# An Antibody Interface Around an Arginine

An arginine projected from a helix of 6-carboxy-5,6,7,8-tetrahydropterin synthase, offering an antibody both a charged tip to pair with and a long hydrocarbon stem to lie against. The binder was an antibody Fv, and each candidate was made from, and compared with, the best design so far, called the baseline. All structures and binding effects came from computed models of the complex, and none was measured.

Target sequence: MPVFEITKQATFDAAHHFPNEPEGSIYRRVHGHSFTVEATVRSEVLDVEHGWVADLGALDRALKAAAEVLDHGMLNEHPGLELPSLENLCLWFARTLKPEWPGLCRIQVARPTINERCVLSL

Starting design: VH: EVQLVQSGAEVKKPGSSVKVSCKASGYTFRKYRISWVRQAPGQGLEWMGEIYPSLDTAYYAQKFQGRVTITADESTSTAYMELSSLRSEDTAVYYCARYDLPPDSYFAYWGQGTLVTVSS VL: NFMLTQPHSVSESPGKTVTISCTRSSGSIGSSGVQWYQQRPGSAPTTVIYRDNKRPSGVPDRFSGSIDSSSNSASLTISGLKTEDEADYYCQSLDISTFLEVFGGGTKLTVL

Predicted complex (target, then binder):
Amino acid sequence: MPVFEITKQATFDAAHHFPNEPEGSIYRRVHGHSFTVEATVRSEVLDVEHGWVADLGALDRALKAAAEVLDHGMLNEHPGLELPSLENLCLWFARTLKPEWPGLCRIQVARPTINERCVLSL
Amino acid sequence: EVQLVQSGAEVKKPGSSVKVSCKASGYTFRKYRISWVRQAPGQGLEWMGEIYPSLDTAYYAQKFQGRVTITADESTSTAYMELSSLRSEDTAVYYCARYDLPPDSYFAYWGQGTLVTVSS
Amino acid sequence: NFMLTQPHSVSESPGKTVTISCTRSSGSIGSSGVQWYQQRPGSAPTTVIYRDNKRPSGVPDRFSGSIDSSSNSASLTISGLKTEDEADYYCQSLDISTFLEVFGGGTKLTVL
């Protein structure tokens, strides 16, 4: 049986700092970044009524709503992001989206301007 | 000073529904997930589901899918659990609990529990 | 999608040490933290151990937790048993692939 995956991407801008660094370190200062987040849903079974894995428009809206929670804010203020690594961002998005999207199989969070990314496979 | 205060005990007939409330105080309500956990007499703890108030998104253990609805009201800092099509085996104490995400990953605060009795 | 299996009951005398096991059926016990809750009759659960071996403030150091990867299990150890330790104890862990919470079946500790 073929396996289908559908993916949506959103962006958000957020600030963070690394409070465990020595006082006076540049890493303790607030930094702003643009982030890209991708959510991938997979299935071997297509929806009978529509012939899709899931509604891409709905996935897009859900991913953007989740990104908006973090957008224009301090990541460190969110439970689970007190240490705002790419890995913890991936976990945050996966936890946030999985309730509506049981087929969610992958989250990627990136800082594209410095070519860094983390992929969480579920 | 985090507190979760639940509504009082209820007696219900089979086939009806119950809605238990959980009023939160002492923290920023929308930032933390609230879970519901039940315990039948003489039995263990059973996780039912949770809600994330910031997005009003809930999900449920498979056993309760289709019978349970978990909601939140940010204006009153209150979470609700509604269980429908009640049966005698739904007699239990129902708890709400605040879940702290990884790295801590535990239920730090629990409500006092609400006894729901389902009898003819 | 896993189960956590605990012994149904354990008993031990005051002053002695008891260990309660929690065995995970599939996937690694170490893939997410293991929590332990104490529940006295008529009361809500309270946390005695979180993230395998950490104690919340106010929990005495005679409560300790550990992980054994070879048996795929966690353990709660209570030394210097007191009569007030008589309670039900539950392990709990998060299934990181589905984000469902899983509780063990519970262990009744009797202190004689």

Residues are numbered sequentially along each chain, not by an antibody scheme. Those marked heavy or light belong to the binder.

In the starting model, target Arg95 formed salt bridges with heavy Glu50 and light Glu101, while heavy Arg33, heavy Tyr99, heavy Leu101 and light Phe99 gathered around it. The heavy chain also reached the target loop from Glu77 to Gly80 and a helical patch at Ala65, Ala66 and Val69.

## The target loop and the neighboring helix

The first candidate combined heavy Pro102 to Leu with light Phe99 to Ile. Against the baseline, the pair was predicted to leave a far poorer binder. The proline had only grazed target Gly80, whereas the phenylalanine had covered target Ala94, Arg95 and Lys98. The variant could not be placed reliably on the target, and neither mutation could be blamed alone.

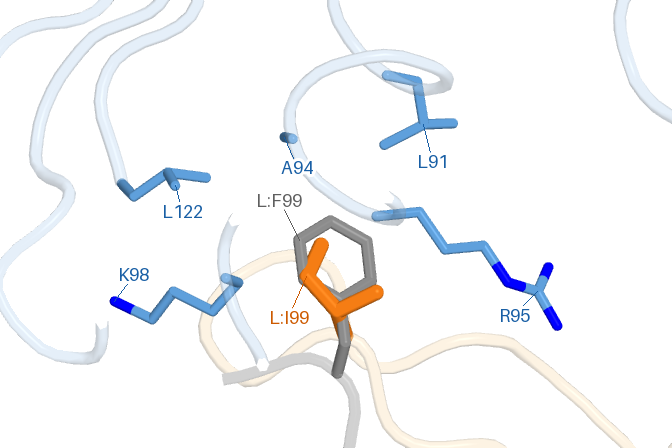
Light Phe99 to Ile, with the old side chain in gray, the new one in orange, and target residues including Ala94, Arg95 and Lys98 in blue. The close-ups each come from a single predicted structure, whose polar contacts are dashed; the text goes by what most predictions agree on, which may be fewer bonds.

The heavy Lys31 to Ser candidate performed far worse than the baseline in the predictions. This CDR-H1 lysine had donated a hydrogen bond to the backbone of target Glu77 and rested on Pro79. Serine was probably too short to do the same, although no dependable model of the complex confirmed this.

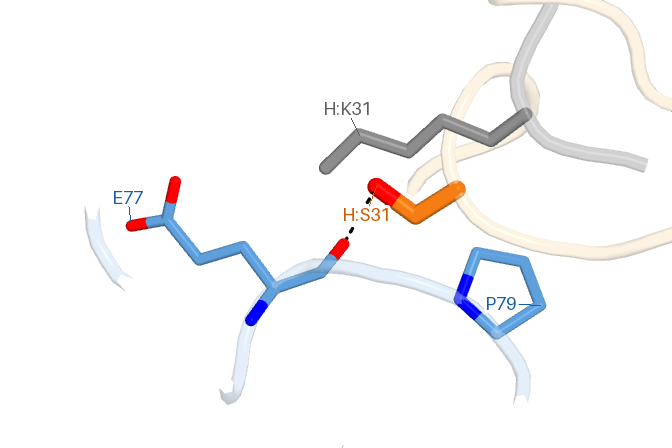
Heavy Lys31 to Ser beside target Glu77 and Pro79.

In the heavy Leu101 to Pro candidate, predicted recognition of the target was poorer. From CDR-H3, the leucine had bridged target Pro79, Gly80 and Arg95. Proline has less reach and restricts the backbone, and either property could have mattered, but its placement remained uncertain.

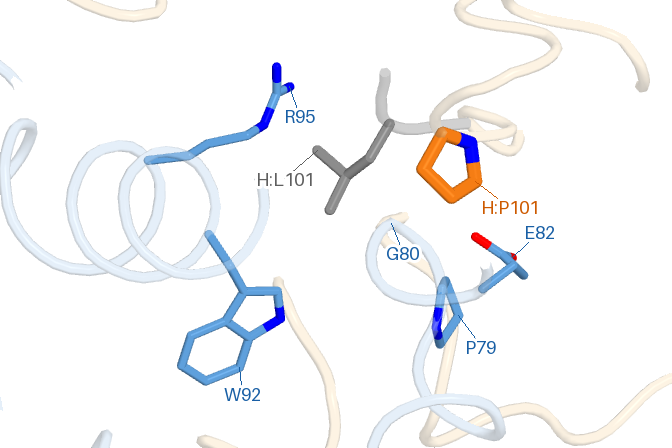
Heavy Leu101 to Pro near target Pro79, Gly80 and Arg95.

After heavy Leu101 to Pro was paired with light Phe99 to Met, the modelled interface was plausibly far less stable than the baseline's. Two side chains that had flanked target Arg95 were replaced at once, and no trustworthy binding geometry emerged. The loss exceeded that from the proline alone, suggesting that methionine added a cost in this background.

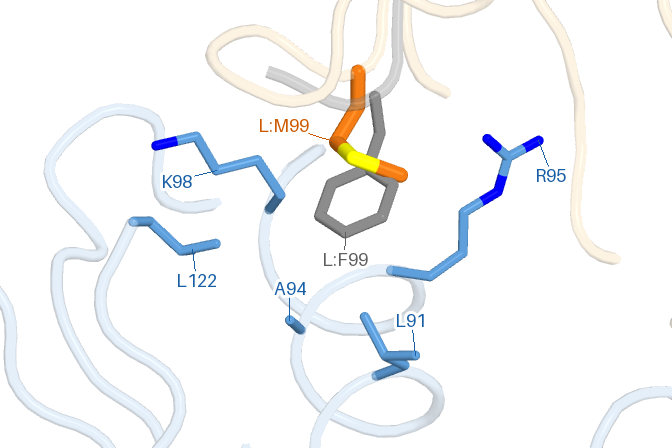
Light Phe99 to Met, with the variant laid onto the earlier design's pose, near target Ala94, Arg95 and Lys98.

## Around target Arg95

Heavy Tyr99 to Leu was predicted to make the Fv a better binder than the baseline. The tyrosine, in CDR-H3, had pressed against target Arg95, which the leucine hardly reached. However, heavy Ser105 gained a hydrogen bond to that arginine, and light Leu94 came to rest against it. The smaller side chain may have let its neighbors close in. This candidate became the baseline.

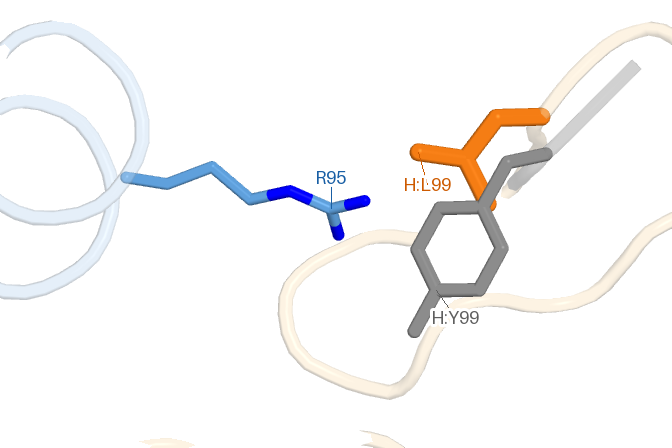
Heavy Tyr99 to Leu beside target Arg95.

The heavy Arg33 to Asn candidate was computed to perform far worse than this new baseline. The CDR-H1 arginine had brought a positive charge close to target Arg95, an apparent liability, but it had also lain against that residue and hydrogen-bonded to target Thr96. Those contacts probably outweighed the repulsion, which the binder's nearby glutamates may have softened. The asparagine variant had no reliable placement.

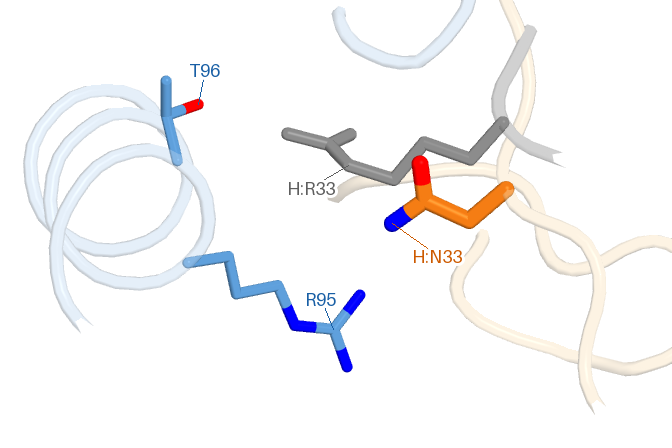
Heavy Arg33 to Asn beside target Arg95 and Thr96.

With heavy Ser105 to Tyr, modelled recognition was poorer. The serine's hydrogen bond to target Arg95 disappeared, the tyrosine found no lasting contact, and light Leu94 also lost touch with the arginine. Both side chains carry a hydroxyl, but the bulky ring presumably could not put it in the same place.

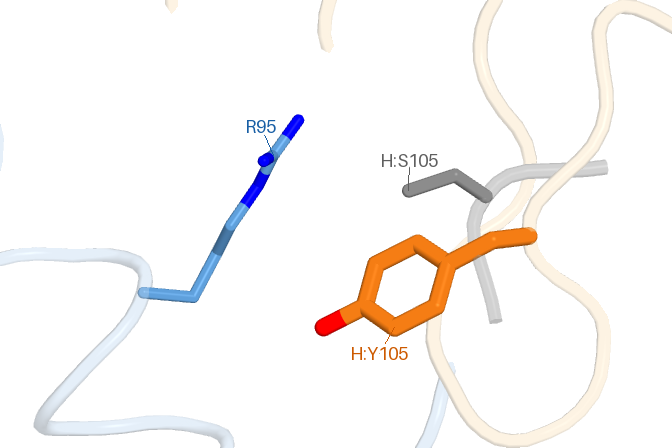
Heavy Ser105 to Tyr near target Arg95.

After light Phe99 to Val, the predicted interface was plausibly much less stable. The CDR-L3 ring had spanned target Ala94 and the side chains of Arg95 and Lys98. A short, branched valine probably could not cover that stretch of helix, though the model was too uncertain to show its contacts.

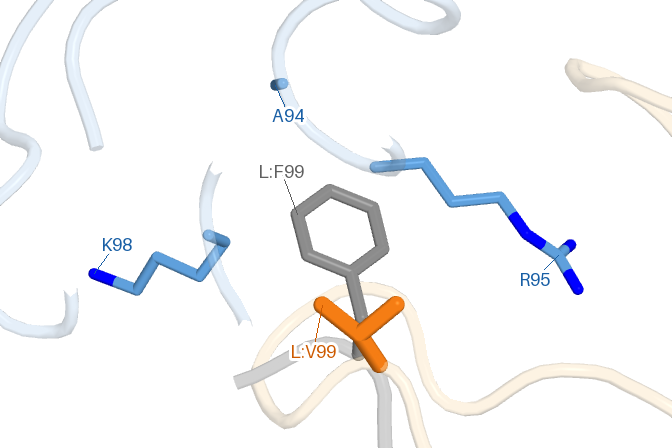
Light Phe99 to Val beside target Ala94, Arg95 and Lys98.

## The tip of CDR-H3 and the helix face

Heavy Pro103 to Phe was predicted to yield a better binder than the baseline. The proline had made no consistent contact, whereas the phenylalanine lay against target Gly80, Asn88, Leu91, Trp92 and Arg95. The backbone of heavy Pro102 also gained a hydrogen bond to target Arg95, while heavy Ser105 and light Leu94 lost their contacts with it. Covering this partly hydrophobic surface apparently repaid those losses, and the mutation joined heavy Leu99 in the baseline.

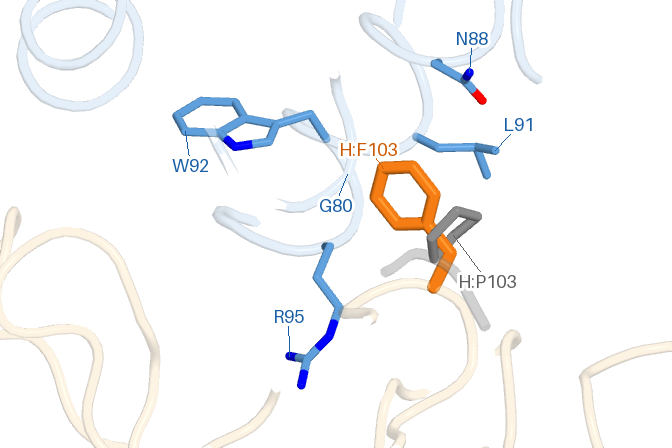
Heavy Pro103 to Phe among target Gly80, Asn88, Leu91, Trp92 and Arg95.

The heavy Phe103 to Trp candidate performed on par with the baseline in the predictions. Of the phenylalanine's partners, tryptophan kept only target Leu91. Elsewhere, light Phe99 reached target Pro99, and heavy Pro102 slipped off target Gly80. The position seemed to accept either aromatic ring, and phenylalanine stayed.

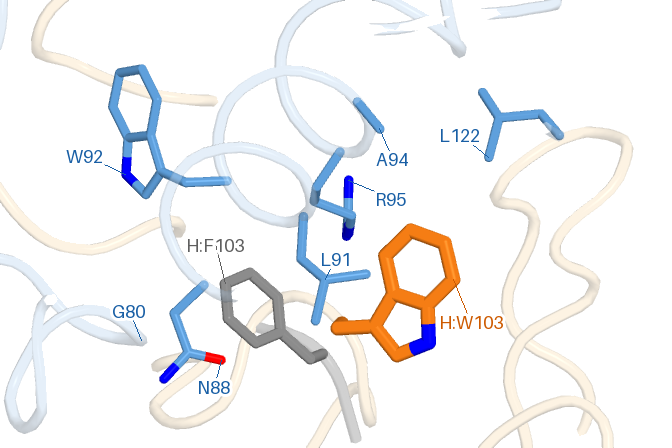
Heavy Phe103 to Trp near target Asn88, Leu91, Trp92 and Arg95.

In the candidate carrying heavy Pro102 to Gln and light Phe99 to Trp, predicted recognition was far poorer. The tryptophan retained contact with target Ala94, Arg95 and Lys98. The glutamine merely brushed target Gly80 and Glu82, giving up the proline's fit against Pro79 and Gly80 and its backbone hydrogen bond to Arg95. Heavy Arg33 also lost its packing against target Arg95, as did heavy Phe103 against target Trp92. These changes suggested a disturbed CDR-H3, but the two mutations were not tested separately.

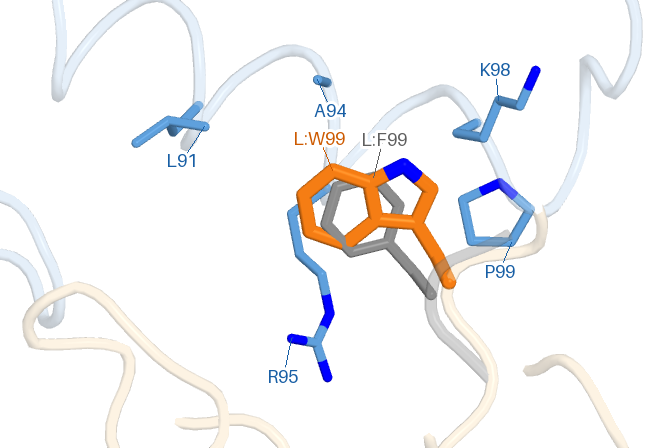
Light Phe99 to Trp beside target Ala94, Arg95 and Lys98.

## CDR-H2 and the rim of the site

After heavy Thr57 to Ala, the modelled interface was plausibly as stable as before. The threonine had only skimmed target Glu100 in the baseline, and alanine made no persistent contact, so there was apparently little to lose. The baseline was kept.

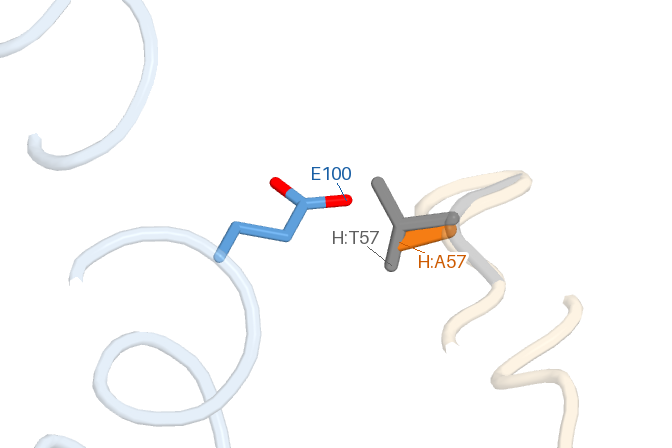
Heavy Thr57 to Ala near target Glu100.

Heavy Thr57 to Asn was predicted to leave binding essentially unchanged. Asparagine turned the marginal contact with target Glu100 into close packing and a hydrogen bond. A polar contact at the rim may do little more than replace bonds to water, which could explain the lack of benefit. Threonine again stayed.

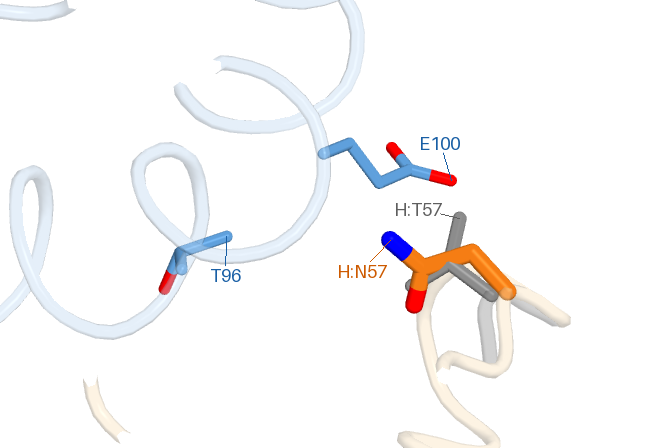
Heavy Thr57 to Asn near target Thr96 and Glu100.

The candidate with heavy Lys31 to Met and heavy Tyr59 to Trp was expected to perform about as well as the baseline. Methionine exchanged the lysine's salt bridge to target Glu77 for packing against Glu77 and His78. Tryptophan remained on target Pro99 but lost the tyrosine's hydrogen bond to target Arg95. Taken with the serine result, this hinted that length mattered more than charge at heavy position 31. Neither mutation was carried forward.

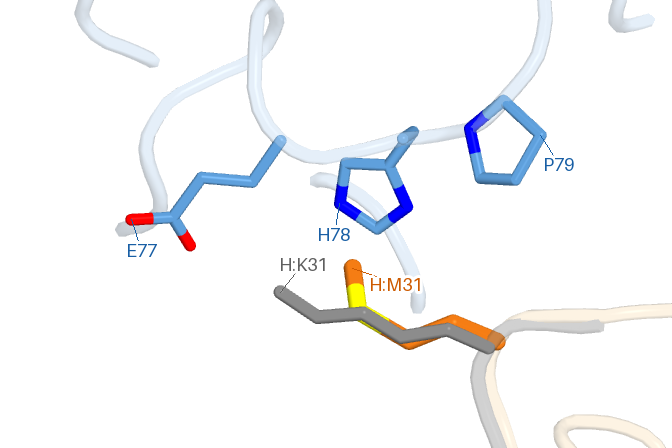
Heavy Lys31 to Met beside target Glu77, His78 and Pro79.

With heavy Ser54 to Ala and light Phe99 to Met, predicted recognition was better. Alanine touched target Val69, as serine had, while methionine kept the ring's partners and added target Pro99. Heavy Tyr52 gained contact with target Thr96 and light Leu94 with target Arg95, although heavy Phe103 withdrew from target Gly80, Asn88 and Trp92. Alanine may have suited the nonpolar valine, and flexible methionine may have followed the helix surface, but neither could take sole credit. Methionine had appeared harmful alongside heavy Pro101, so its effect may have depended on its surroundings. Both mutations entered the baseline.

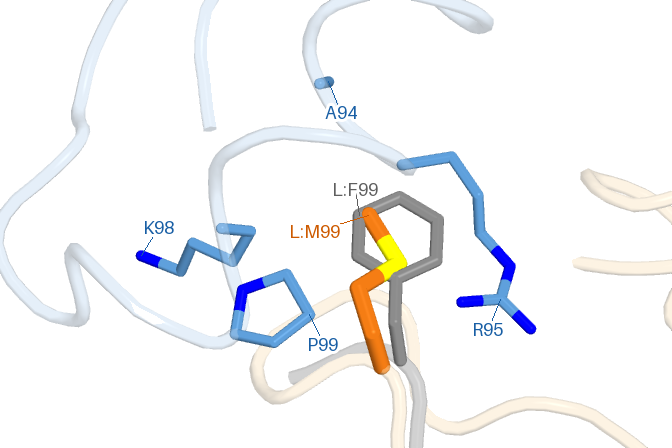
Light Phe99 to Met beside target Ala94, Arg95, Lys98 and Pro99.

After heavy Tyr52 to Leu and heavy Asp100 to Leu, the computed interface was plausibly less stable. Heavy Leu52 held on to target Trp92 but lost Thr96, and heavy Leu100 traded the aspartate's faint contacts with target Pro79, Gly80 and Glu82 for an equally faint one with His78. The Fv shifted: heavy Lys31 moved from target Glu77 to Met74, heavy Tyr32 and heavy Leu101 engaged target His78, and target Pro79 lost both heavy Tyr32 and heavy Pro102. The new contacts apparently did not compensate, and either mutation could have been responsible. The baseline stood.

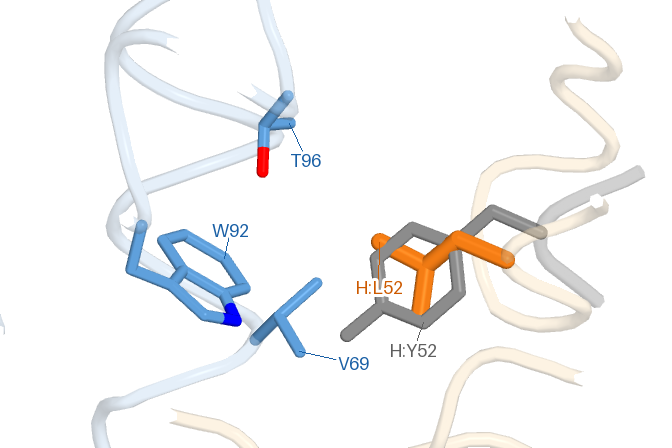
Heavy Tyr52 to Leu near target Val69, Trp92 and Thr96.

## The whole interface

The best design carried heavy Ser54 to Ala, heavy Tyr99 to Leu, heavy Pro103 to Phe and light Phe99 to Met. Its interface was modelled with confidence, and it was predicted to bind far better than the starting design.

Final design: VH: EVQLVQSGAEVKKPGSSVKVSCKASGYTFRKYRISWVRQAPGQGLEWMGEIYPALDTAYYAQKFQGRVTITADESTSTAYMELSSLRSEDTAVYYCARLDLPFDSYFAYWGQGTLVTVSS VL: NFMLTQPHSVSESPGKTVTISCTRSSGSIGSSGVQWYQQRPGSAPTTVIYRDNKRPSGVPDRFSGSIDSSSNSASLTISGLKTEDEADYYCQSLDISTMLEVFGGGTKLTVL

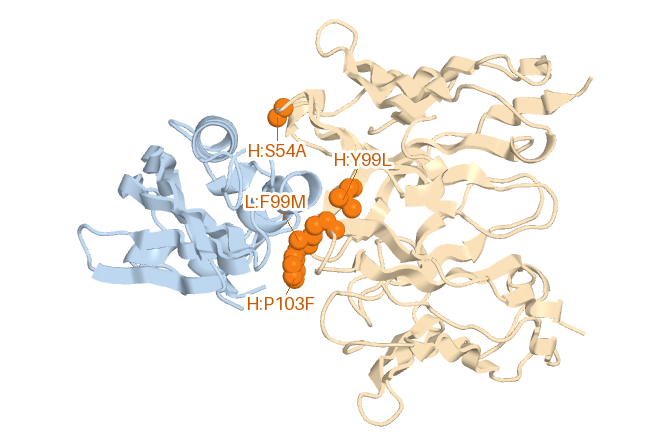
The whole final complex, with the target in pale blue, the binder in pale orange, and the side chains that differ from the start as orange spheres.

The predictions favored a binder that enclosed target Arg95. Heavy Glu50 and light Glu101 supplied negative charge, heavy Tyr59 and the backbone of heavy Pro102 supplied hydrogen bonds, and heavy Arg33 and light Leu94 supplied packing. Nearby, they favored leucine over tyrosine at heavy 99, an aromatic ring at heavy 103 facing target Leu91, and a hydrophobic side chain with reach at light 99, either phenylalanine or, in a suitable background, methionine. Farther out, the preferred design had a long side chain at heavy 31 for target Glu77, heavy Tyr52 across target Trp92 and Thr96, and nonpolar residues at heavy 54 and 55 against target Val69. Heavy 57 tolerated both substitutions tried.

The predictions disfavored short side chains at heavy 31, heavy 33 and light 99, proline at heavy 101, and a bulky ring at heavy 105. Replacing heavy Pro102, heavy Tyr52 or heavy Asp100 also looked risky, although that evidence came only from paired mutations.